Interviewer: A tryptophan stands out on one strand of this site. What protein is it part of?

Designer: The target, an LtfC/p132/Gp6 beta-sandwich domain-containing protein from Nocardia, or possibly one domain of it. The binder is a nanobody. Both the complexes and the binding outcomes here are computed predictions, not measurements.

Interviewer: The target sequence is MVDYLGYRPNKSTIILSRSAAFTQRFEVTGTPLPNGTTSWIDIYDSDDELLTTWTATTISGTVVDYLIEPQHTEDVAVRTHANYNLYLNYPGTRLPYCWFRGPIVRE

The starting nanobody, numbered sequentially along its chain, is QVQLVESGGGLVQAEGSLRLSCLVSGDTISLASLGWYRQAPGKQREFVARINPAGITYYADSVRGRFTISKDNSKKTLYLQMGSLQPEDTAVYYCRLFYLRSYWGQGTQVTVSS

Predicted complex (target, then binder):
Amino acid sequence: MVDYLGYRPNKSTIILSRSAAFTQRFEVTGTPLPNGTTSWIDIYDSDDELLTTWTATTISGTVVDYLIEPQHTEDVAVRTHANYNLYLNYPGTRLPYCWFRGPIVRE
Amino acid sequence: QVQLVESGGGLVQAEGSLRLSCLVSGDTISLASLGWYRQAPGKQREFVARINPAGITYYADSVRGRFTISKDNSKKTLYLQMGSLQPEDTAVYYCRLFYLRSYWGQGTQVTVSS
């Protein structure tokens, strides 16, 4: 996946349940992520205004983990028509890769 | 809890320069997206500039080339360097931080005289 920089992002829906955390593991294939790699999720409303940013909890090896506690997922879950872009950025670059993107929906 | 304290506003002549600062409490500045917004009298608050966790900057068209957003994680401070100021830049400038939710500063007044 990392070898295809500039390709279209993986389209996926984030589903937020009432009073639940967002927990998700993302994994690259191939070479482990260098130390200093960052990852974040920008969350937008229907007017494309940035609502907030969620930052990866752990990045190690080939794995990027998110754990966002319920009080923070609820702040997003009450919004209708939210969207997200999830980025991965290697250390020393200013070339973030949009790894995933899509709608955020509430169950 | 995040607190944002702006400083550096004031009165400046047209074509002058001014540097705004925003002190960010806690250890969130390196993890957050941060930005500057402004509100002129009688107008809606508008986006000015943003910097994301990777250090990538975005600017409103009206300020591109004249303003520079930057941050210093070690000093926990967001900056807005404003150059070639015009009377139309007169507004209250607000620092904003995006980390799990959105936070606003109290604002600092910038007045540009002709």
């Amino acid at each position: 996946m990392v070898d295809y920089l500039g390709y279209r992002p993986n389209k996926s829906t984030i589903i937020l349940s009432r009073s639940a955390a967002f927990t998700q593991r993302f994994e690259v294939t191939g070479t482990p992520l260098p130390n200093g790699t960052t990852s974040w999720i920008d969350i937008y409303d229907s007017d494309d205004e940035l609502l907030t940013t969620w930052t990866a909890t752990t990045i190690s090896g080939t794995v990027v983990d998110y754990l966002i506690e319920p009080q923070h997922t609820e702040d997003v879950a009450v919004r209708t028509h939210a969207n997200y872009n999830l980025y991965l950025n290697y250390p020393g670059t200013r070339l973030p890769y949009c790894w995933f993107r899509g709608p955020i929906v509430r169950e | 809890q995040v607190q944002l304290v702006e400083s550096g506003g004031g009165l400046v002549q047209a074509e002058g320069s001014l540097r705004l600062s925003c002190l960010v409490s806690g250890d969130t500045i390196s993890l957050a997206s941060l930005g500057w917004y402004r509100q002129a009298p009688g107008k809606q608050r508008e986006f000015v500039a943003r910097i994301n966790p990777a250090g990538i900057t975005y600017y409103a068209d009206s300020v591109r080339g004249r303003f520079t957003i930057s941050k210093d994680n070690s000093k926990k401070t967001l900056y807005l360097q404003m150059g070639s100021l015009q009377p139309e830049d007169t507004a209250v400038y607000y620092c904003r931080l995006f980390y799990l939710r959105s936070y606003w500063g109290q604002g600092t007044q910038v007045t540009v005289s002709s």

What does the binder mutation Leu31Pro do in CDR1?

Designer: Leu31 hydrogen-bonds through its backbone to target Thr55. With proline, the design ranks about the same. The bond survives and the ring rests against Thr55, so leucine's side chain seems dispensable. The starting design stays.

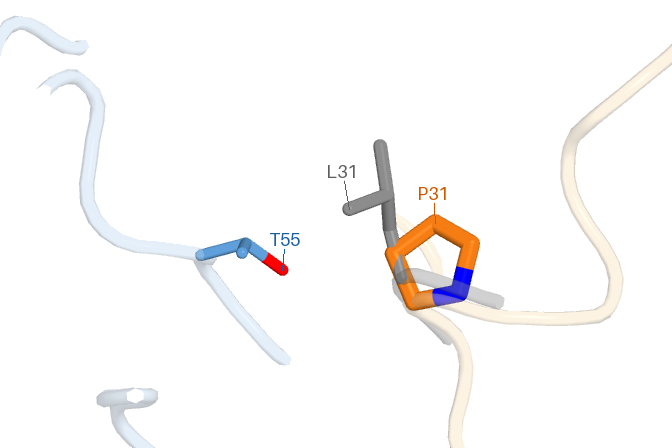
Leu31Pro beside target Thr55, with the old side chain gray, the new one orange and target residues blue. Throughout, dashed lines are the polar contacts of just the one model drawn; the text goes by what most predictions agree on, which may be fewer bonds.

Interviewer: And Phe98Pro, in CDR3?

Designer: Phe98 lies against target Leu50, Leu51 and Thr52. This mutation comes out far behind in the prediction, with no reliable placement of the binder. Proline probably uncovers that largely hydrophobic patch and may distort the backbone.

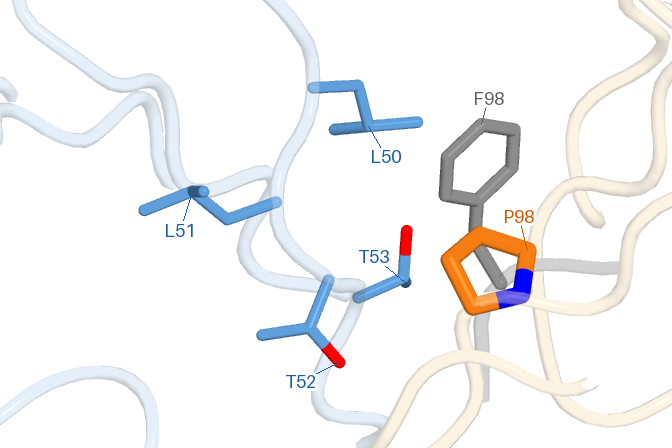
Phe98Pro with target Leu50, Leu51, Thr52 and Thr53.

Interviewer: What about Phe98Leu?

Designer: Leucine replaces the same ring over the target's leucines. It ranks worse, and the binding position is uncertain. Being hydrophobic is apparently insufficient; the ring's reach and flat face may matter.

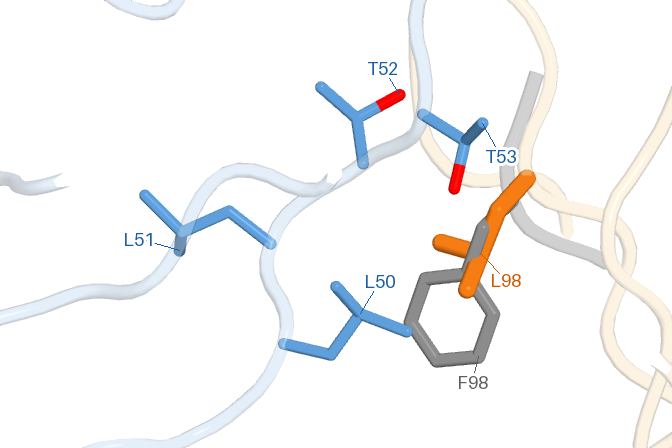
Phe98Leu with target Leu50 through Thr53.

Interviewer: How does Ala54Leu fare in CDR2?

Designer: Ala54 sits against the target's Trp40, that tryptophan you noticed, and Asn89. Leucine comes out behind in the prediction and yields no dependable complex. There may be little room beyond a methyl group.

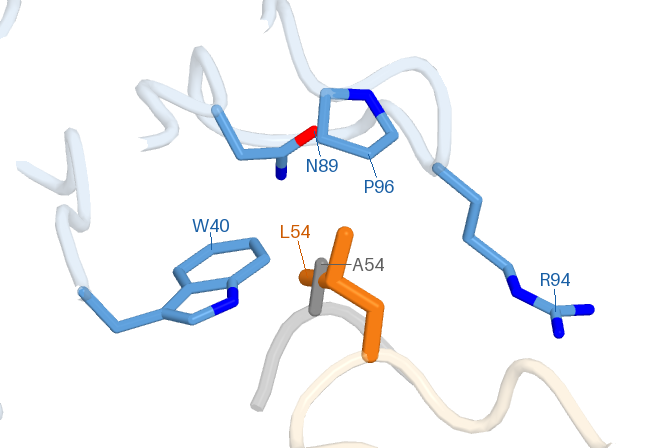
Ala54Leu near target Trp40, Asn89, Arg94 and Pro96.

Interviewer: What if Ser33Ala and Tyr99Asp come together?

Designer: Ser33 hydrogen-bonds to target Thr53, while Tyr99 only grazes target Thr52, Thr53 and Thr55. The pair ranks far worse, without a settled binding position. It removes a hydroxyl and trades a ring for a charge, and this trial cannot separate those effects.

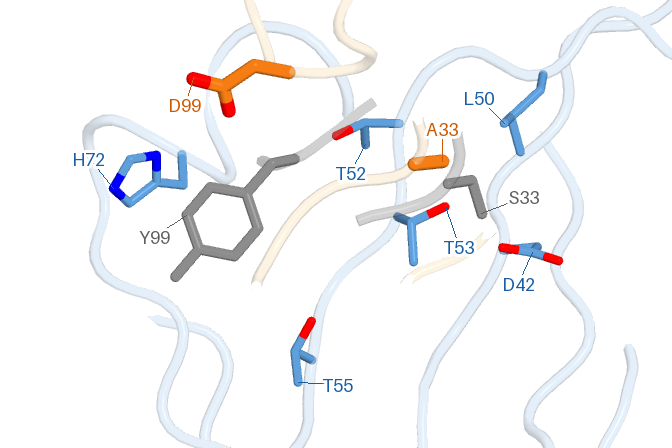
Ser33Ala and Tyr99Asp with target Asp42, Leu50, Thr52, Thr53, Thr55 and His72.

Interviewer: And Ser33Gly with Ile56Val?

Designer: Ser33 has that bond to Thr53, and Ile56 leans on target Arg94 and Pro96. This pair comes out ahead in the prediction and becomes the best design so far. Gly33 only brushes Thr53, and Val56 keeps the Pro96 contact. Serine's bond thus seems expendable, but the contacts don't explain the gain, and neither mutation can be credited alone.

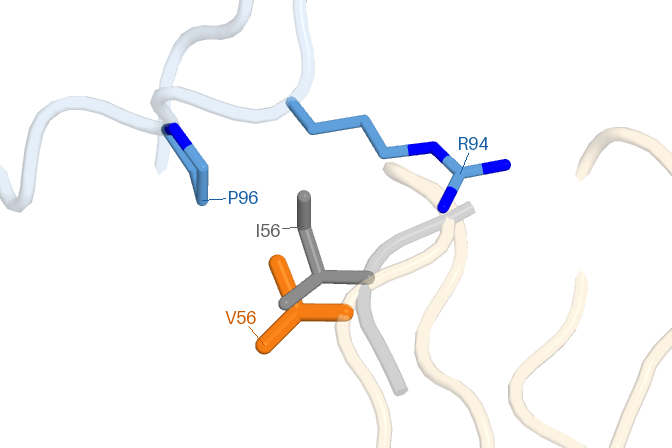
Ile56Val beside target Arg94 and Pro96.

Interviewer: On that new background, what does Tyr99Leu do?

Designer: Tyr99 still just skims the target's three threonines. The design ranks far worse and cannot be placed with confidence. Such light contact doesn't explain that; perhaps tyrosine supports the shape of CDR3.

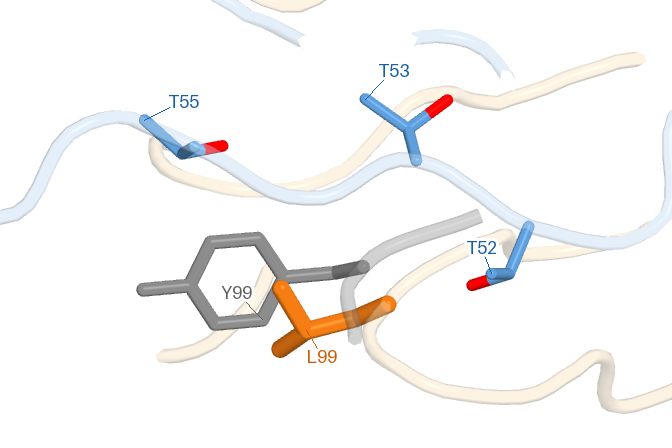
Tyr99Leu near target Thr52, Thr53 and Thr55.

Interviewer: What about Pro53Leu?

Designer: The binder's Pro53 rests on target Trp40. Leucine comes out behind in the prediction. It touches Trp40 and also target Thr38, and binder Ala32 meets target Thr53, but binder Leu31 loses its bond and packing with Thr55. The larger side chain may nudge the neighbouring loop out of place.

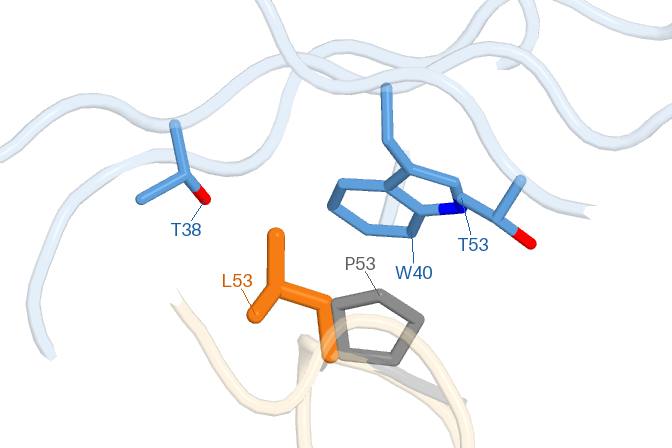
Pro53Leu with target Thr38, Trp40 and Thr53.

Interviewer: And Arg101Val, in CDR3?

Designer: Arg101 hydrogen-bonds to target Thr52 through its backbone. Valine ranks better, giving a new best design so far. It keeps that bond and nestles against His72 on a target helix. Elsewhere, binder Leu100 gains a backbone bond to target Trp54, and binder Gly55 regains one to target Arg94, though Leu31 stops packing against Thr55. A short, branched side chain plausibly suits both the extended backbone and the histidine's surface.

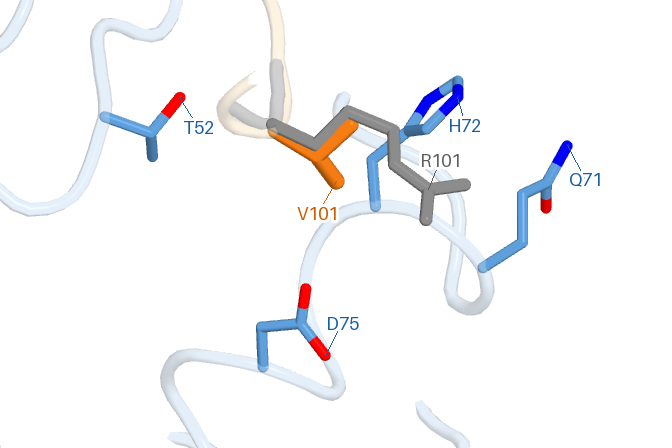
Arg101Val with target Thr52, Gln71, His72 and Asp75.

Interviewer: How do Ala54Leu and Thr57Trp do together?

Designer: Ala54 now touches target Trp40, Asn89 and Pro96, while Thr57 has no lasting target contact. The pair falls far behind in the prediction, with no trustworthy arrangement of the complex. Leu54 already ranks worse alone on the starting design, so crowding is plausible, but the new tryptophan's share is unknown.

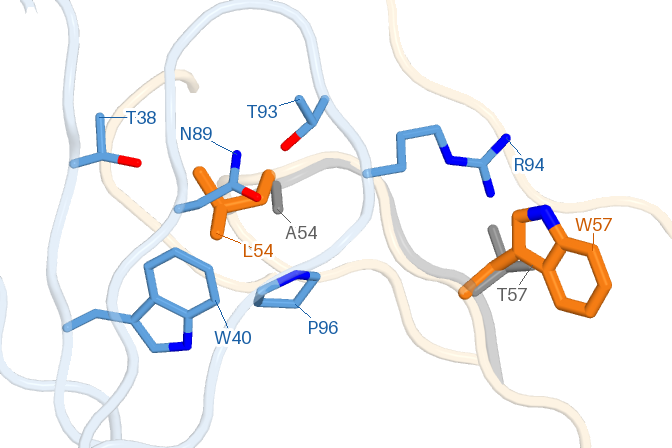
Ala54Leu and Thr57Trp laid onto the earlier design's pose, near target Thr38, Trp40, Asn89, Thr93, Arg94 and Pro96.

Interviewer: And Tyr99Ile with Ser102Arg?

Designer: Both old residues make only glancing contact, Tyr99 with the target's threonines and Ser102 with target Leu51 and Thr52. The result ranks far worse, and its placement is unreliable. Losing tyrosine could be enough, given Tyr99Leu, so arginine cannot be judged.

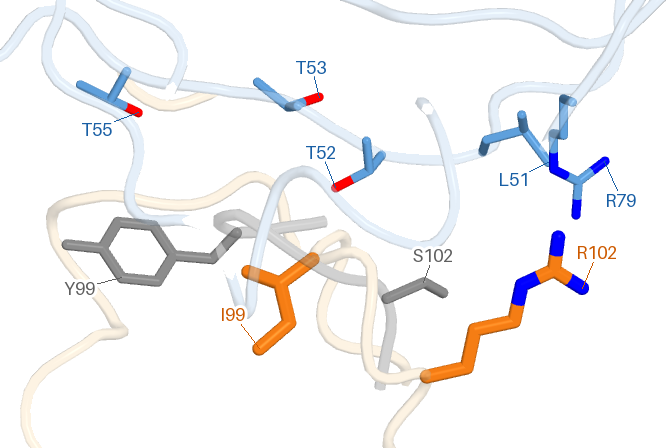
Tyr99Ile and Ser102Arg with target Leu51, Thr52, Thr53, Thr55 and Arg79.

Interviewer: What does Pro53Ile do?

Designer: It replaces the proline ring lying on target Trp40, and comes out far behind in the prediction. Isoleucine still meets Trp40, but binder Ala54 loses target Asn89 and binder Val56 loses target Arg94. As with leucine, contacts vanish elsewhere, suggesting that compact, rigid proline helps seat the loops.

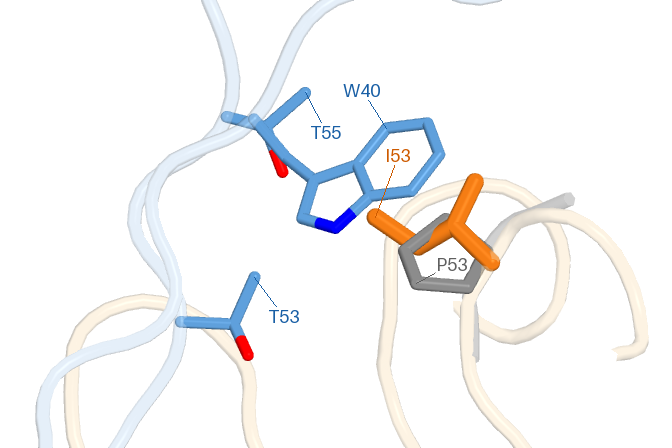
Pro53Ile with target Trp40, Thr53 and Thr55.

Interviewer: What about Arg96His?

Designer: Arg96, at the base of CDR3, scarcely reaches target Leu50 and Leu51. With histidine the design ranks far worse, and no clear binding position emerges. The contacts leave this unexplained, although arginine might brace the binder itself.

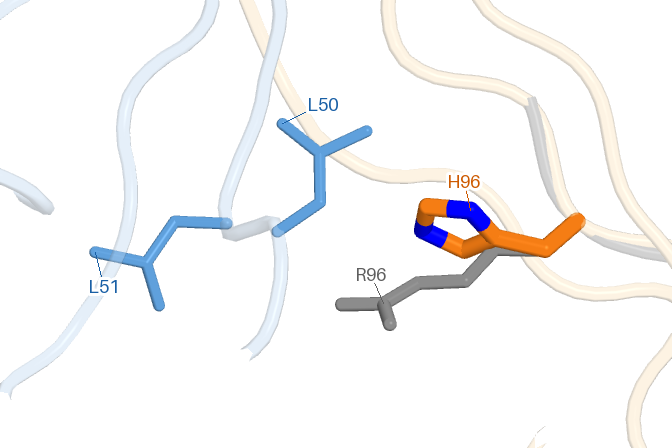
Arg96His laid onto the earlier design's pose, beside target Leu50 and Leu51.

Interviewer: And Phe98Gln?

Designer: Phe98 still covers target Leu50, Leu51 and Thr52. Glutamine lands far behind in the prediction, leaving the complex poorly defined. A flexible polar amide is probably a poor partner for those leucines.

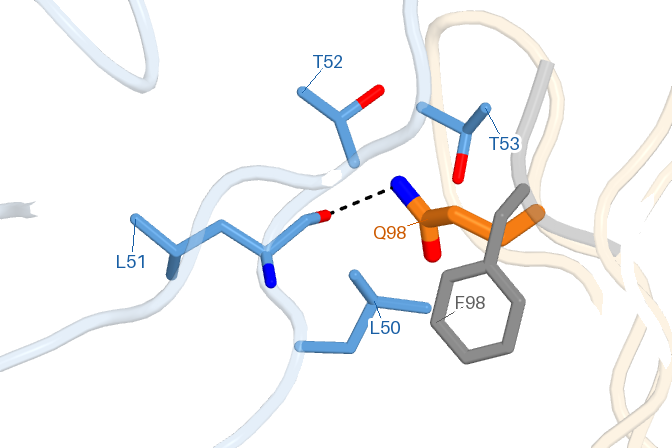
Phe98Gln against target Leu50 through Thr53.

Interviewer: How does Gly33Asn fare?

Designer: Gly33 has only faint contact with target Thr53. Asparagine comes out ahead in the prediction and is carried into the best design so far. It hydrogen-bonds to target Asp42 and Thr53 and touches target Leu50. Binder Leu31 packs against Thr55 again, while Val56 loses Arg94. An amide can both donate and accept hydrogen bonds, and this one seems long enough to bridge the target's polar groups.

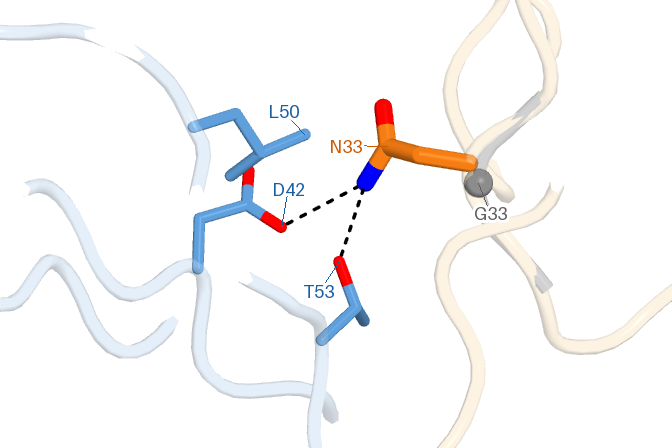
Gly33Asn with target Asp42, Leu50 and Thr53.

Interviewer: What happens with Phe98Trp and Leu100Asp?

Designer: Phe98 covers its usual patch. Leu100 makes backbone hydrogen bonds to target Thr52, Thr53 and Trp54, and lies against Trp54 and His72. The pair ranks far worse, and the binder shifts. Trp98 touches target Leu50 and bonds to its backbone, while Asp100 bonds to His72 but loses the strand contacts. Binder Arg50 gains a salt bridge to target Asp42, and binder Pro53 meets target Thr53 and Thr55. However, Leu31 leaves Thr55 and Asn33 loses Asp42. The new contacts apparently cannot replace the old fit, though either mutation could be responsible.

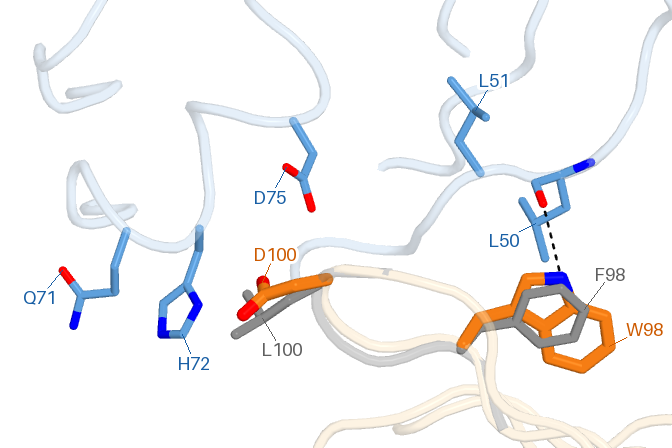
Leu100Asp and Phe98Trp, with the old binder laid onto the new pose, near target Leu50, Leu51, Gln71, His72 and Asp75.

Interviewer: And Val56Arg with Leu100Ala?

Designer: Val56 rests on target Pro96, and Leu100 has those strand bonds and its contacts with Trp54 and His72. This pair comes out far behind in the prediction. Arg56 finds no stable partner. Ala100 keeps the backbone bonds and His72 but no longer packs against Trp54. Lost hydrophobic contact at either position could explain it, as could a positive charge near target Arg94.

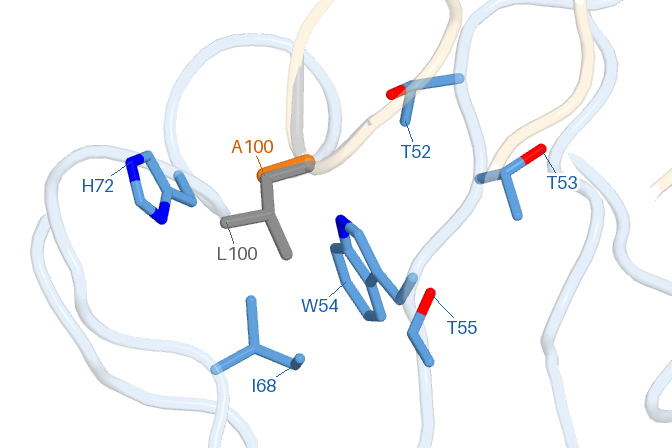
Leu100Ala with target Thr52, Thr53, Trp54, Thr55, Ile68 and His72.

Interviewer: Which design is best overall?

Designer: The one carrying Ser33Asn, reached by way of glycine, along with Ile56Val and Arg101Val. It ranks far better than the start, and its interface is predicted with confidence.

Its sequence is QVQLVESGGGLVQAEGSLRLSCLVSGDTISLANLGWYRQAPGKQREFVARINPAGVTYYADSVRGRFTISKDNSKKTLYLQMGSLQPEDTAVYYCRLFYLVSYWGQGTQVTVSS

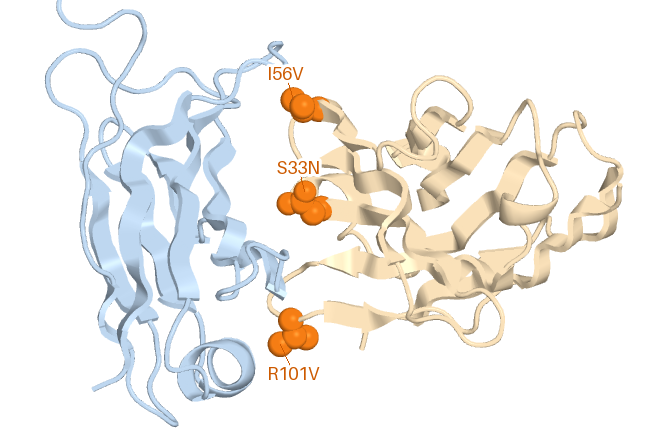
The whole final complex, target pale blue and binder pale orange, with side chains that differ from the start as orange spheres.

Interviewer: So what does this target want from a binder?

Designer: The predictions favor a CDR3 backbone that hydrogen-bonds along the target strand from Thr52 to Trp54, with fitted hydrophobic side chains around it. That means binder Phe98 over target Leu50 and Leu51, Leu100 against Trp54 and His72, and Val101 beside His72, although Leu100 is never changed alone.

In CDR1, they favor an amide at position 33 to reach target Asp42 and Thr53, while position 31 offers its backbone to Thr55 as either leucine or proline. In CDR2, they favor compact residues: Pro53 and Ala54 on target Trp40, Gly55 bonding to Arg94, and Val56 on Pro96.

They disfavor extra bulk at binder positions 53 and 54, and every replacement tried for Phe98. Charges at 56 and 100 also look unpromising, though they appear only in paired mutations. Arg96 and Tyr99 are best kept, since the replacements tried rank far worse even though both residues hardly contact the target.